# Engineering a nanobody against a Pseudomonas DUF4440 protein

The starting design is a 115-residue nanobody (VHH), modelled with its CDR1 and CDR3 loops against a DUF4440 domain-containing protein from Pseudomonas. All structures and binding effects here are computed, not measured, and may be mistaken.

Target sequence: MSMQMKARIRELEARLHQREVQLDESILRALLAEGFVEFGASGQVWTKTDVITGLQNEAFVARTIHDFELRELAADIVLATYRCGSSSADGVVSFSLRSSIWRKHLDDWQMVFHQGTKIPSLL

Starting nanobody: QVQLQESGGGLVQPGGSLRLSCAASGSSFRSYRMGWYRQPPGKQREWVATINTGGSTNYADSVKGRFAISRDNAKNTVYLQMNDLKPEDTAVYYCNAATPFDDSWGQGTQVTVSS

Modelled complex:
Amino acid sequence: MSMQMKARIRELEARLHQREVQLDESILRALLAEGFVEFGASGQVWTKTDVITGLQNEAFVARTIHDFELRELAADIVLATYRCGSSSADGVVSFSLRSSIWRKHLDDWQMVFHQGTKIPSLL
Amino acid sequence: QVQLQESGGGLVQPGGSLRLSCAASGSSFRSYRMGWYRQPPGKQREWVATINTGGSTNYADSVKGRFAISRDNAKNTVYLQMNDLKPEDTAVYYCNAATPFDDSWGQGTQVTVSS
């Protein structure tokens, strides 16, 4: 796995957490595949439209990426995994495990699938 | 973070109607998928209805045609209109507010359908 590809996919993951990207529907539609589905950390299923609409109405939550790993599953298909920290305005921090499948379409990568799993308070 | 408070539960005869309300306080009500769930006596909590941020709705088969979920973003409130109530609708009804990352639950309101 090239270190350049790992850095590229990590950058794309981080872009989805930027407020300027979350408010730009055209960027979101370019980053998410047409059949995109998310299994949310809350246990619900979210489509591409659900995610775009929600992010445009959501109050911003700062998120951080930790322990990022990338695995090539097939040509032009990669699995990203990481631990995500989320900080609310009152300083409460929560953590989740995340996985994403990205597929290269032409010269651009799109997220096909995302899943979050809540981590209970540190044991 | 959103806080949720249900109201409108009570005792009703079969065939009757109730309207549940869920008032949300806190930020960003518009960004939540709102939902109603219920827990019948001795059973696990089960999904009843959801309404997405854009207003589209989905219902469990057991309530289609009898229940209607709606939201009022100006009042930060979601409603469940329950018509043609049956004894099997007896449950504690919970309001849920969700994003892909997290959710919040109300304390619940009791609905009892009995003659």
């Amino acid at each position: 796995m090239s270190m350049q590809m790992k850095a590229r996919i990590r950058e794309l993951e981080a872009r989805l957490h930027q407020r300027e990207v979350q408010l730009d529907e055209s960027i979101l539609r370019a980053l998410l595949a047409e059949g995109f589905v998310e299994f949310g950390a809350s246990g619900q299923v979210w489509t591409k439209t659900d995610v775009i609409t929600g992010l445009q109405n959501e109050a911003f939550v700062a998120r951080t990426i930790h322990d990022f790993e990338l695995r090539e599953l097939a040509a032009d298909i990669v699995l990203a995994t990481y631990r995500c920290g989320s900080s609310s305005a009152d300083g409460v921090v929560s953590f989740s495990l995340r996985s994403s499948i990205w597929r290269k379409h032409l010269d651009d990568w799109q997220m096909v699938f995302h899943q979050g799993t809540k981590i209970p308070s540190l044991l | 973070q959103v806080q949720l408070q249900e109201s409108g539960g009570g005792l009703v005869q079969p065939g009757g109607s109730l309207r549940l309300s869920c008032a949300a306080s806190g930020s960003s009500f518009r960004s939540y998928r709102m939902g109603w769930y219920r827990q019948p006596p001795g059973k696990q909590r089960e999904w009843v209805a959801t309404i997405n941020t854009g207003g589209s709705t989905n219902y469990a088969d057991s309530v289609k045609g009898r229940f209607a979920i709606s939201r009022d973003n100006a009042k930060n409130t979601v409603y469940l209109q329950m018509n043609d109530l049956k004894p099997e609708d007896t449950a504690v009804y919970y309001c849920n507010a969700a994003t892909p990352f997290d959710d919040s639950w109300g304390q619940g309101t009791q609905v009892t359908v009995s003659s």

Numbering is sequential along each chain and follows no antibody scheme. In CDR1, Ser31 rests against target Asn57 and Glu58. Nearby, nanobody Arg33 hydrogen-bonds to target Gln44 and the Val45 backbone, lies against Trp46 and forms a salt bridge with Asp50.

In CDR3, Asn96 hydrogen-bonds to target Gln44, while Ala98 and Pro100 contact target Trp46. The backbones of Thr99 and Pro100 hydrogen-bond to target Ser42 and Ala41, respectively. Further along the loop, Phe101 leans on target Arg63 and Arg98, Asp102 pairs with target Lys118, and Asp103 touches target Ser42.

## Round 1: p.Ser28Lys and p.Ser31Arg

Predicted binding is reduced when p.Ser28Lys and p.Ser31Arg are introduced together. Ser28 grazes target Asn57 and Ala59, whereas Lys28 finds no stable partner. Arg31 keeps the contact with target Asn57 but loses Glu58. CDR3 also adjusts, gaining contacts with target Val51 and Leu55 while losing the Thr99 bond to target Ser42 and the Phe101 contact with target Arg98. Neither mutation can be blamed alone, and the starting design remains the current lead.

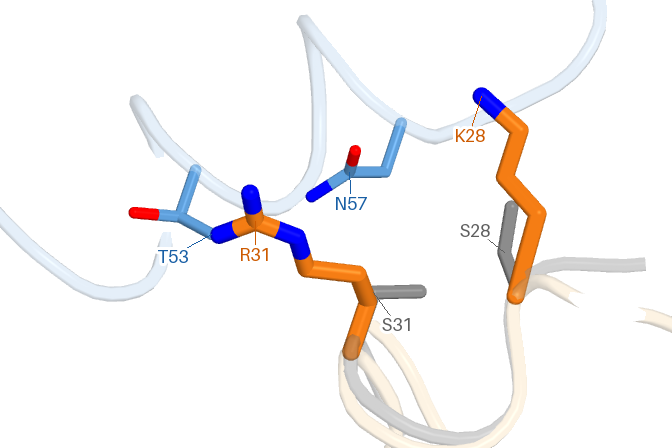
Mutations p.Ser28Lys and p.Ser31Arg near target Thr53 and Asn57, with the old binder laid onto the new pose (old side chains gray, new ones orange, target residues blue). Only one of the repeated predictions is pictured each time, with dashes for its possible hydrogen bonds; the text goes by what most predictions agree on, which may be fewer bonds.

## Round 2: p.Asp103Glu

The mutation p.Asp103Glu is expected to enhance affinity and is carried forward. Glutamate keeps the charge and adds a methylene group. Where Asp103 rests on target Ser42, Glu103 only brushes Ser42 and Gln44, but the backbones of nanobody Pro100 and Phe101 gain hydrogen bonds to target Ser42 and Lys118, respectively. The benefit may therefore be indirect, arising from a better-seated CDR3.

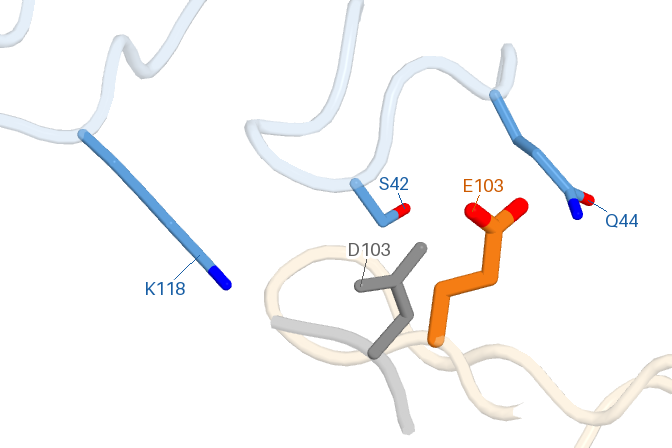
Mutation p.Asp103Glu with target Ser42, Gln44 and Lys118.

## Round 3: p.Arg33Asn and p.Asp102Asn

Combining p.Arg33Asn with p.Asp102Asn is predicted to be severely damaging. No reliable pose emerges, so only the old contacts offer clues. Asparagine is neutral and probably too short to span target Gln44, Val45, Trp46 and Asp50 as Arg33 does. Asp102 only skims target Ser42 and Lys118 in the current lead, although losing its charge may also matter.

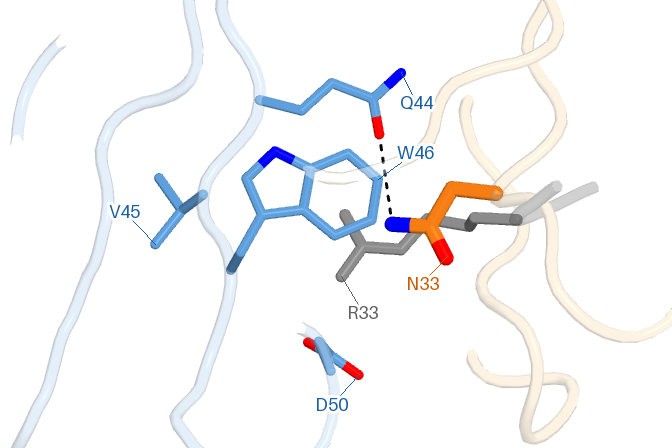
Mutation p.Arg33Asn with target Gln44, Val45, Trp46 and Asp50.

## Round 4: p.Ser28Arg

With p.Ser28Arg, predicted binding is essentially unchanged, and the mutation is not kept. Ser28 has no lasting contact in the current lead, while Arg28 reaches the backbone of target Asn57. An exposed hydrogen bond may yield little once the costs of displacing water and restraining a flexible side chain are paid.

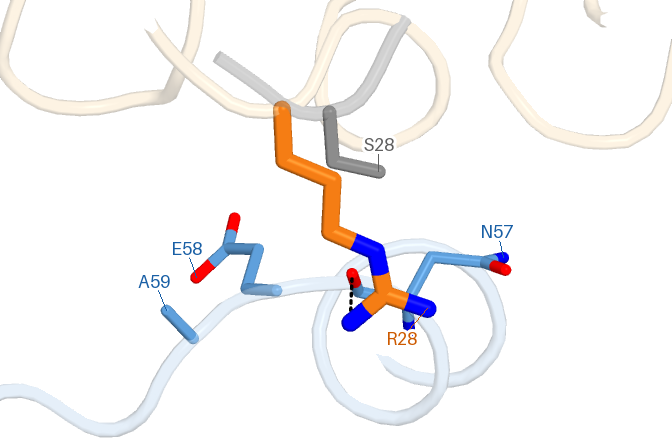
Mutation p.Ser28Arg with target Asn57, Glu58 and Ala59.

## Round 5: p.Arg33Met

The calculation disfavors p.Arg33Met. Methionine lies against target Gln44 and Trp46 but cannot reproduce arginine's hydrogen bonds or its salt bridge to target Asp50. Nanobody Asn96, Ala98 and Thr99 also lose contacts, and new CDR1 contacts with target Asn57 and Ala59 do not compensate. This single mutation suggests that position 33 needs its charged, hydrogen-bonding tip as well as its length.

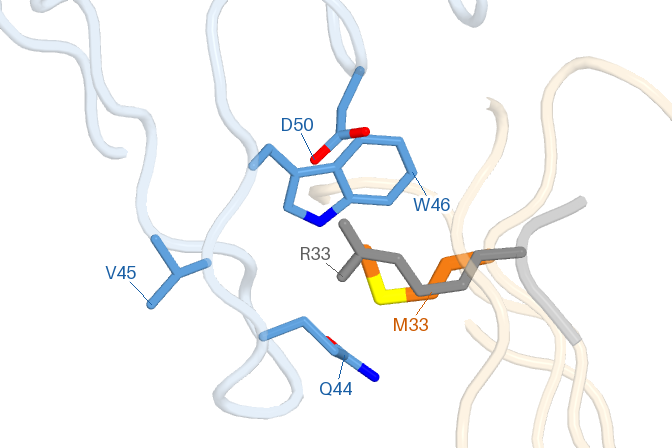
Mutation p.Arg33Met with target Gln44, Val45, Trp46 and Asp50.

## Round 6: p.Arg33Lys and p.Thr99Pro

Together, p.Arg33Lys and p.Thr99Pro are expected to reduce affinity sharply. The complex cannot be modelled with confidence. Lysine retains the positive charge but lacks the flat guanidinium group that lets arginine bond in several directions. Proline restricts the CDR3 backbone just where Thr99 bonds to target Ser42. Either change, or both, could be responsible.

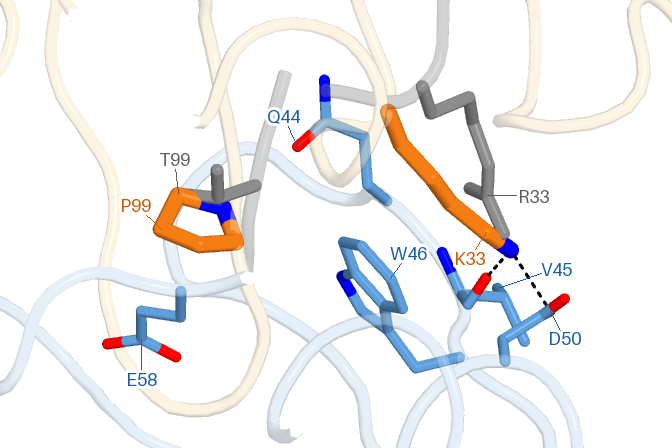
Mutations p.Arg33Lys and p.Thr99Pro with target Gln44, Val45, Trp46, Asp50 and Glu58.

## Round 7: p.Ala98Met

Predicted binding is greatly reduced by p.Ala98Met. In the current lead, the small Ala98 sits against target Trp46, whereas the mutant has no dependable pose. A likely explanation is that there is too little room beside the indole ring for methionine.

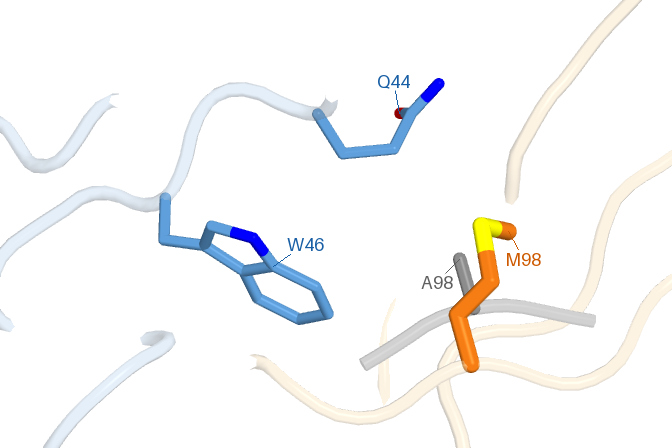
Mutation p.Ala98Met with target Gln44 and Trp46.

## Round 8: p.Ser28Glu and p.Phe101Ala

The pair p.Ser28Glu and p.Phe101Ala is predicted to be advantageous, and both enter the current lead. Position 28 has no persistent contact before or after. Phe101 lies against target Arg63 and Arg98 and bonds through its backbone to target Lys118, while Ala101 merely grazes target Ala41, Ser42 and Lys118. These contacts do not explain the gain. A bulky nonpolar ring may suit this charged patch poorly, but the mutations are not tested separately.

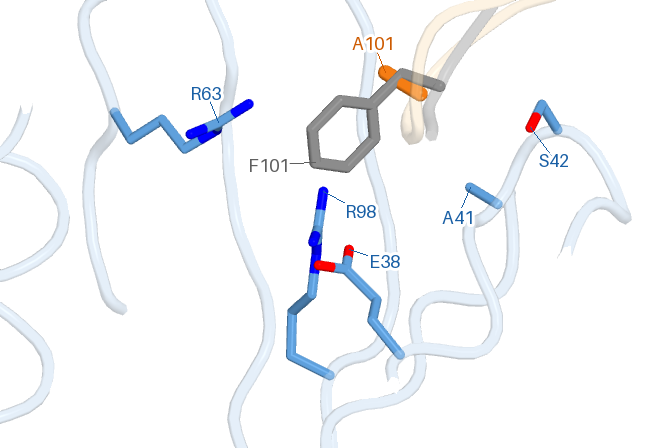
Mutation p.Phe101Ala with target Glu38, Ala41, Ser42, Arg63 and Arg98.

## Round 9: p.Arg33Trp

The mutation p.Arg33Trp is strongly disfavored by the calculation. Its placement on the target is uncertain. Tryptophan cannot replace the salt bridge to target Asp50, and its rigid ring probably fits badly where the slender arginine runs past target Gln44 and Trp46.

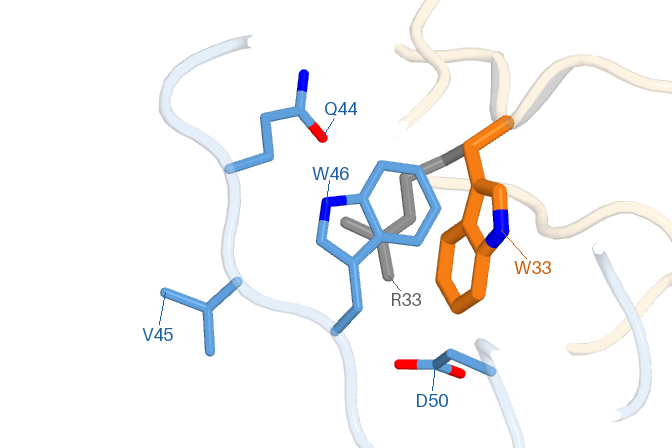
Mutation p.Arg33Trp, laid onto the earlier design's pose, with target Gln44, Val45, Trp46 and Asp50.

## Round 10: p.Ala101Gln

The mutation p.Ala101Gln is predicted to be tolerated, with no clear gain, so alanine stays. In place of alanine's faint contacts, Gln101 hydrogen-bonds to target Arg98 and, through its backbone, to target Lys118. As in round 4, the new bonds may only repay the cost of ordering and desolvating the side chain.

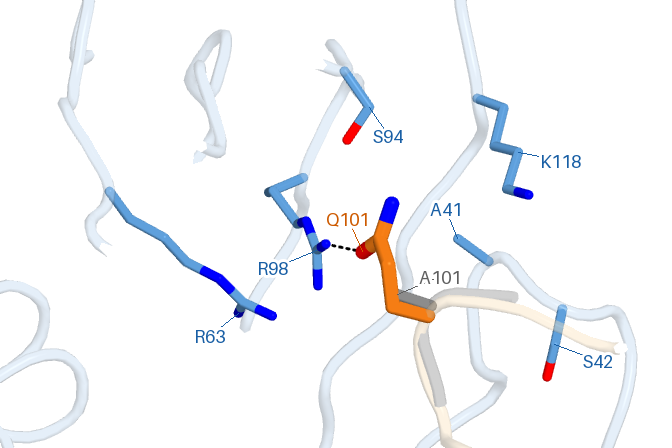
Mutation p.Ala101Gln with target residues including Arg63, Arg98 and Lys118.

## Round 11: p.Asn96Tyr

Affinity is expected to fall with p.Asn96Tyr. Like asparagine, tyrosine hydrogen-bonds to target Gln44, and it also presses against that residue, while nanobody Glu103 gains contact with target Ser42. The contacts leave the loss unexplained, though the larger ring may be awkward to accommodate at the base of CDR3.

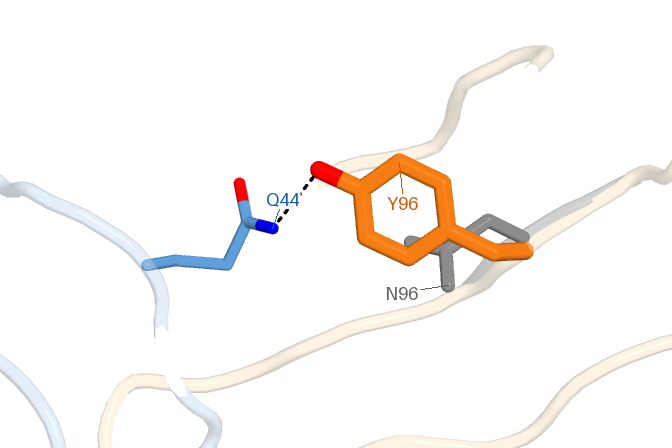
Mutation p.Asn96Tyr with target Gln44.

## Round 12: p.Thr99Met and p.Ala101Tyr

Introducing p.Thr99Met with p.Ala101Tyr is predicted to be highly damaging. The pose shifts: Met99 meets target Asn57 and Glu58, and Tyr101 lodges among target Glu38, Leu55, Glu58 and Arg63. Position 99 no longer bonds to target Ser42, and nanobody Pro100 loses its backbone pairing with target Ala41 and Ser42. The new side-chain contacts apparently cannot make up for dislodging the CDR3 backbone.

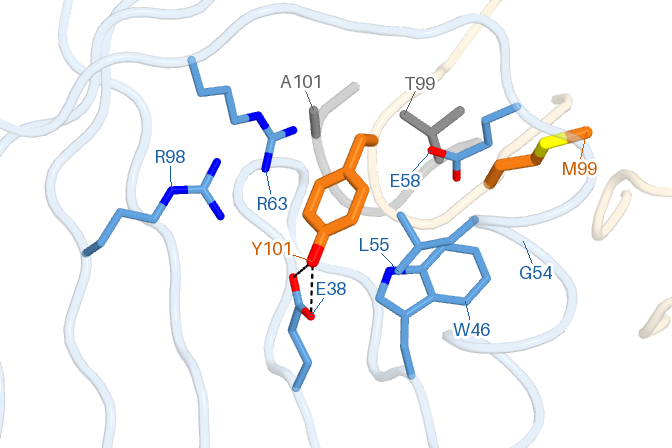
Mutations p.Thr99Met and p.Ala101Tyr with target residues including Glu38, Leu55, Glu58 and Arg63.

## Round 13: p.Ser27Pro

Predicted binding is about the same after p.Ser27Pro, which is not retained. Neither serine nor proline engages the target consistently at this CDR1 position. The neighboring Glu28 picks up a contact with target Ala59, without evident benefit.

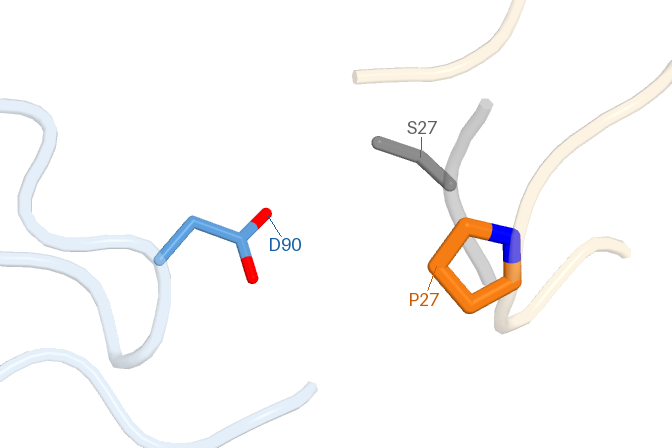
Mutation p.Ser27Pro with target Asp90.

## Round 14: p.Ala101Asp

Predicted binding is improved by p.Ala101Asp, which joins the current lead. Alanine hardly reaches the target, whereas Asp101 forms salt bridges with target Arg63 and Arg98 and a backbone hydrogen bond to target Lys118. It also approaches the like-charged target Glu38, but attraction to the arginines seems to prevail. Neutral glutamine reaches Arg98 and Lys118 in round 10 without a gain, which points to negative charge as the useful feature.

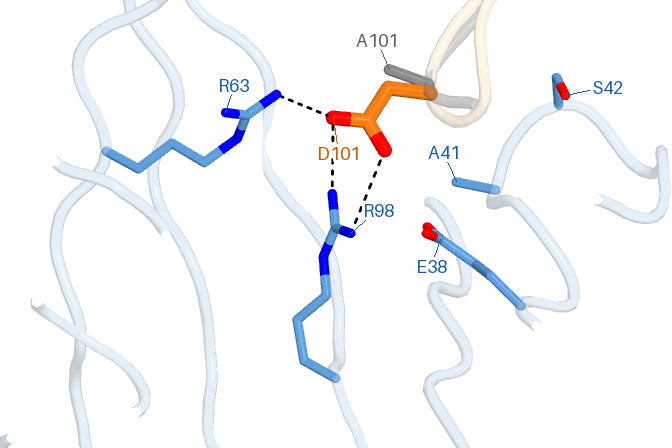
Mutation p.Ala101Asp with target Glu38, Ala41, Ser42, Arg63 and Arg98.

## Round 15: p.Asp101Glu and p.Asp102Glu

The calculation treats p.Asp101Glu with p.Asp102Glu as roughly neutral, and both aspartates stay. Glu101 preserves the salt bridges to target Arg63 and Arg98 and adds packing against Arg63. Asp102 pairs with target Lys118 in the current lead, but Glu102 only brushes it and target Ser42. The effects may each be small, or they may cancel.

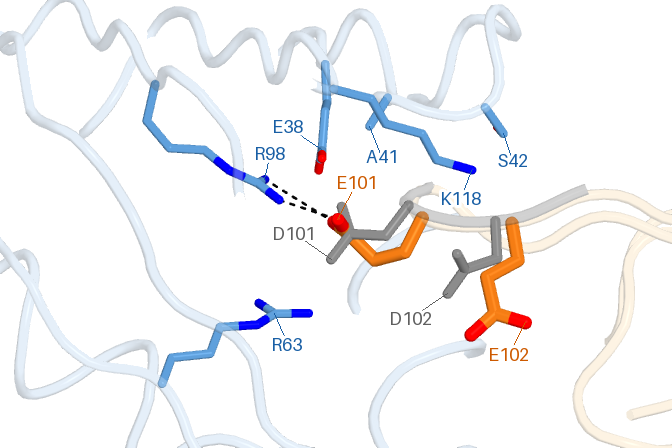
Mutations p.Asp101Glu and p.Asp102Glu with target residues including Glu38, Arg63, Arg98 and Lys118.

## Round 16: p.Ser31Leu

The mutation p.Ser31Leu is expected to reduce affinity. Both side chains rest against target Asn57 and Glu58, so the contacts give no clear reason. Leucine may shield these polar residues from water without offering a hydrogen bond in return, or it may simply be too large.

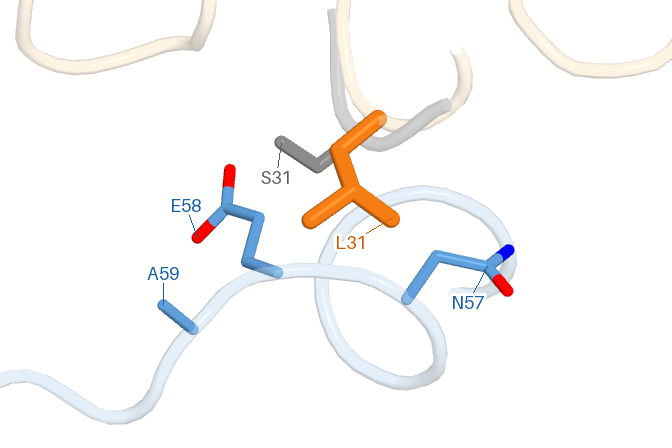
Mutation p.Ser31Leu with target Asn57, Glu58 and Ala59.

## Round 17: p.Thr99Tyr

A damaging effect is predicted for p.Thr99Tyr. Tyrosine keeps threonine's backbone bond to target Ser42 and its contact with target Glu58. Further along CDR3, Glu103 gains contact with target Ser42, but Asp101 loses its backbone bond to target Lys118. The added bulk may disturb the way the loop sits.

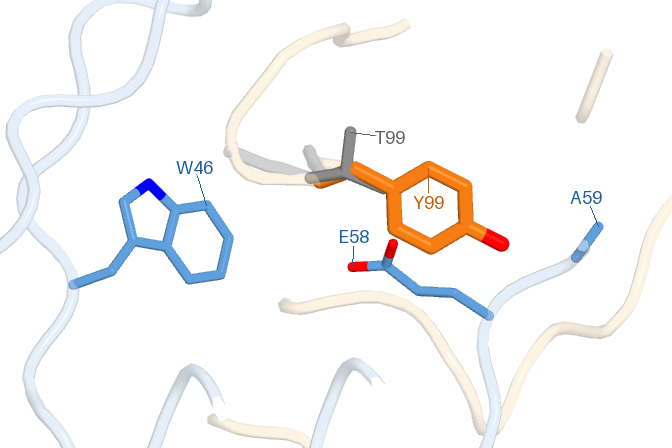
Mutation p.Thr99Tyr with target Trp46, Glu58 and Ala59.

## Round 18: p.Gly54Leu and p.Asp101Glu

The combination of p.Gly54Leu and p.Asp101Glu is disfavored by the calculation. Gly54, in CDR2, lightly touches target Thr53, while Leu54 has no stable contact. Glu101 keeps the salt bridges, as in round 15. This casts suspicion on the loss of glycine, which allows backbone turns that leucine makes poorly, although neither mutation is tested alone.

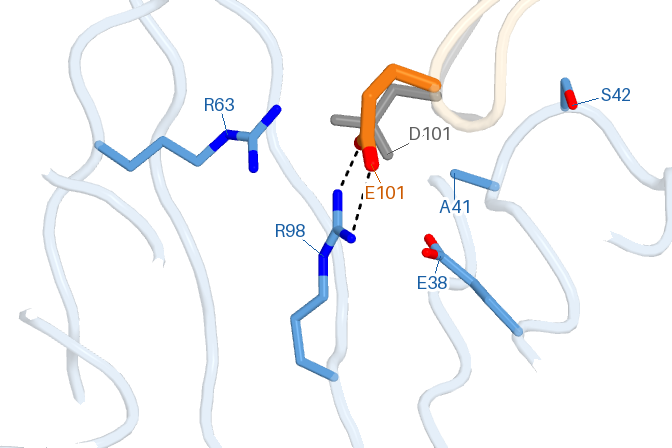
Mutation p.Asp101Glu with target Glu38, Ala41, Ser42, Arg63 and Arg98.

## The resulting design: p.Ser28Glu, p.Phe101Asp and p.Asp103Glu

The best design overall comes from round 14. Its predicted binding is greatly improved over the start, and its interface is modelled with confidence.

Final nanobody: QVQLQESGGGLVQPGGSLRLSCAASGSEFRSYRMGWYRQPPGKQREWVATINTGGSTNYADSVKGRFAISRDNAKNTVYLQMNDLKPEDTAVYYCNAATPDDESWGQGTQVTVSS

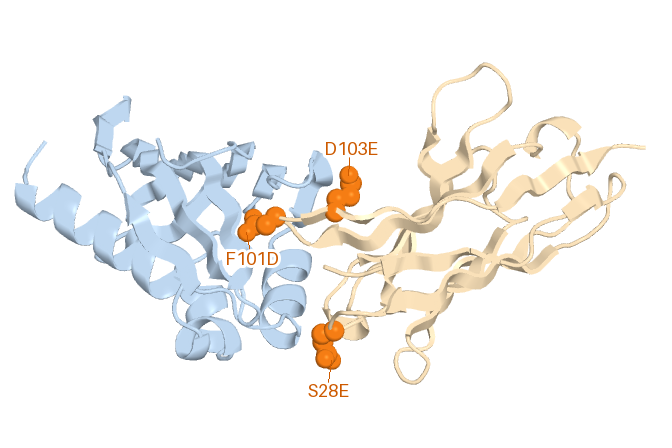
The final complex, with the target pale blue, the nanobody pale orange and the side chains changed by p.Ser28Glu, p.Phe101Asp and p.Asp103Glu as orange spheres.

## What this target wants from a binder

The predictions favor arginine at nanobody position 33, where it engages target Gln44, Val45, Trp46 and Asp50. Every variant that replaces it fares worse. They also favor a compact CDR3 core: Asn96 bonded to target Gln44, Ala98 and Pro100 against target Trp46, and the Thr99 and Pro100 backbone held along target Ala41 and Ser42.

Beyond this core, the calculation prefers acidic side chains. Asp101 complements target Arg63 and Arg98, and Asp102 pairs with target Lys118. Glutamate is favored over aspartate at 103, apparently for an indirect reason. Positions 27 and 28 seem more permissive, and any separate benefit of Glu28 is unproven.

The predictions argue against enlarging nanobody Ser31, Asn96, Ala98 or Thr99, and more tentatively Gly54. Extra contacts alone are a poor guide here. The favored designs keep Arg33 and the CDR3 backbone bonds intact while presenting negative charge to the target's basic patch.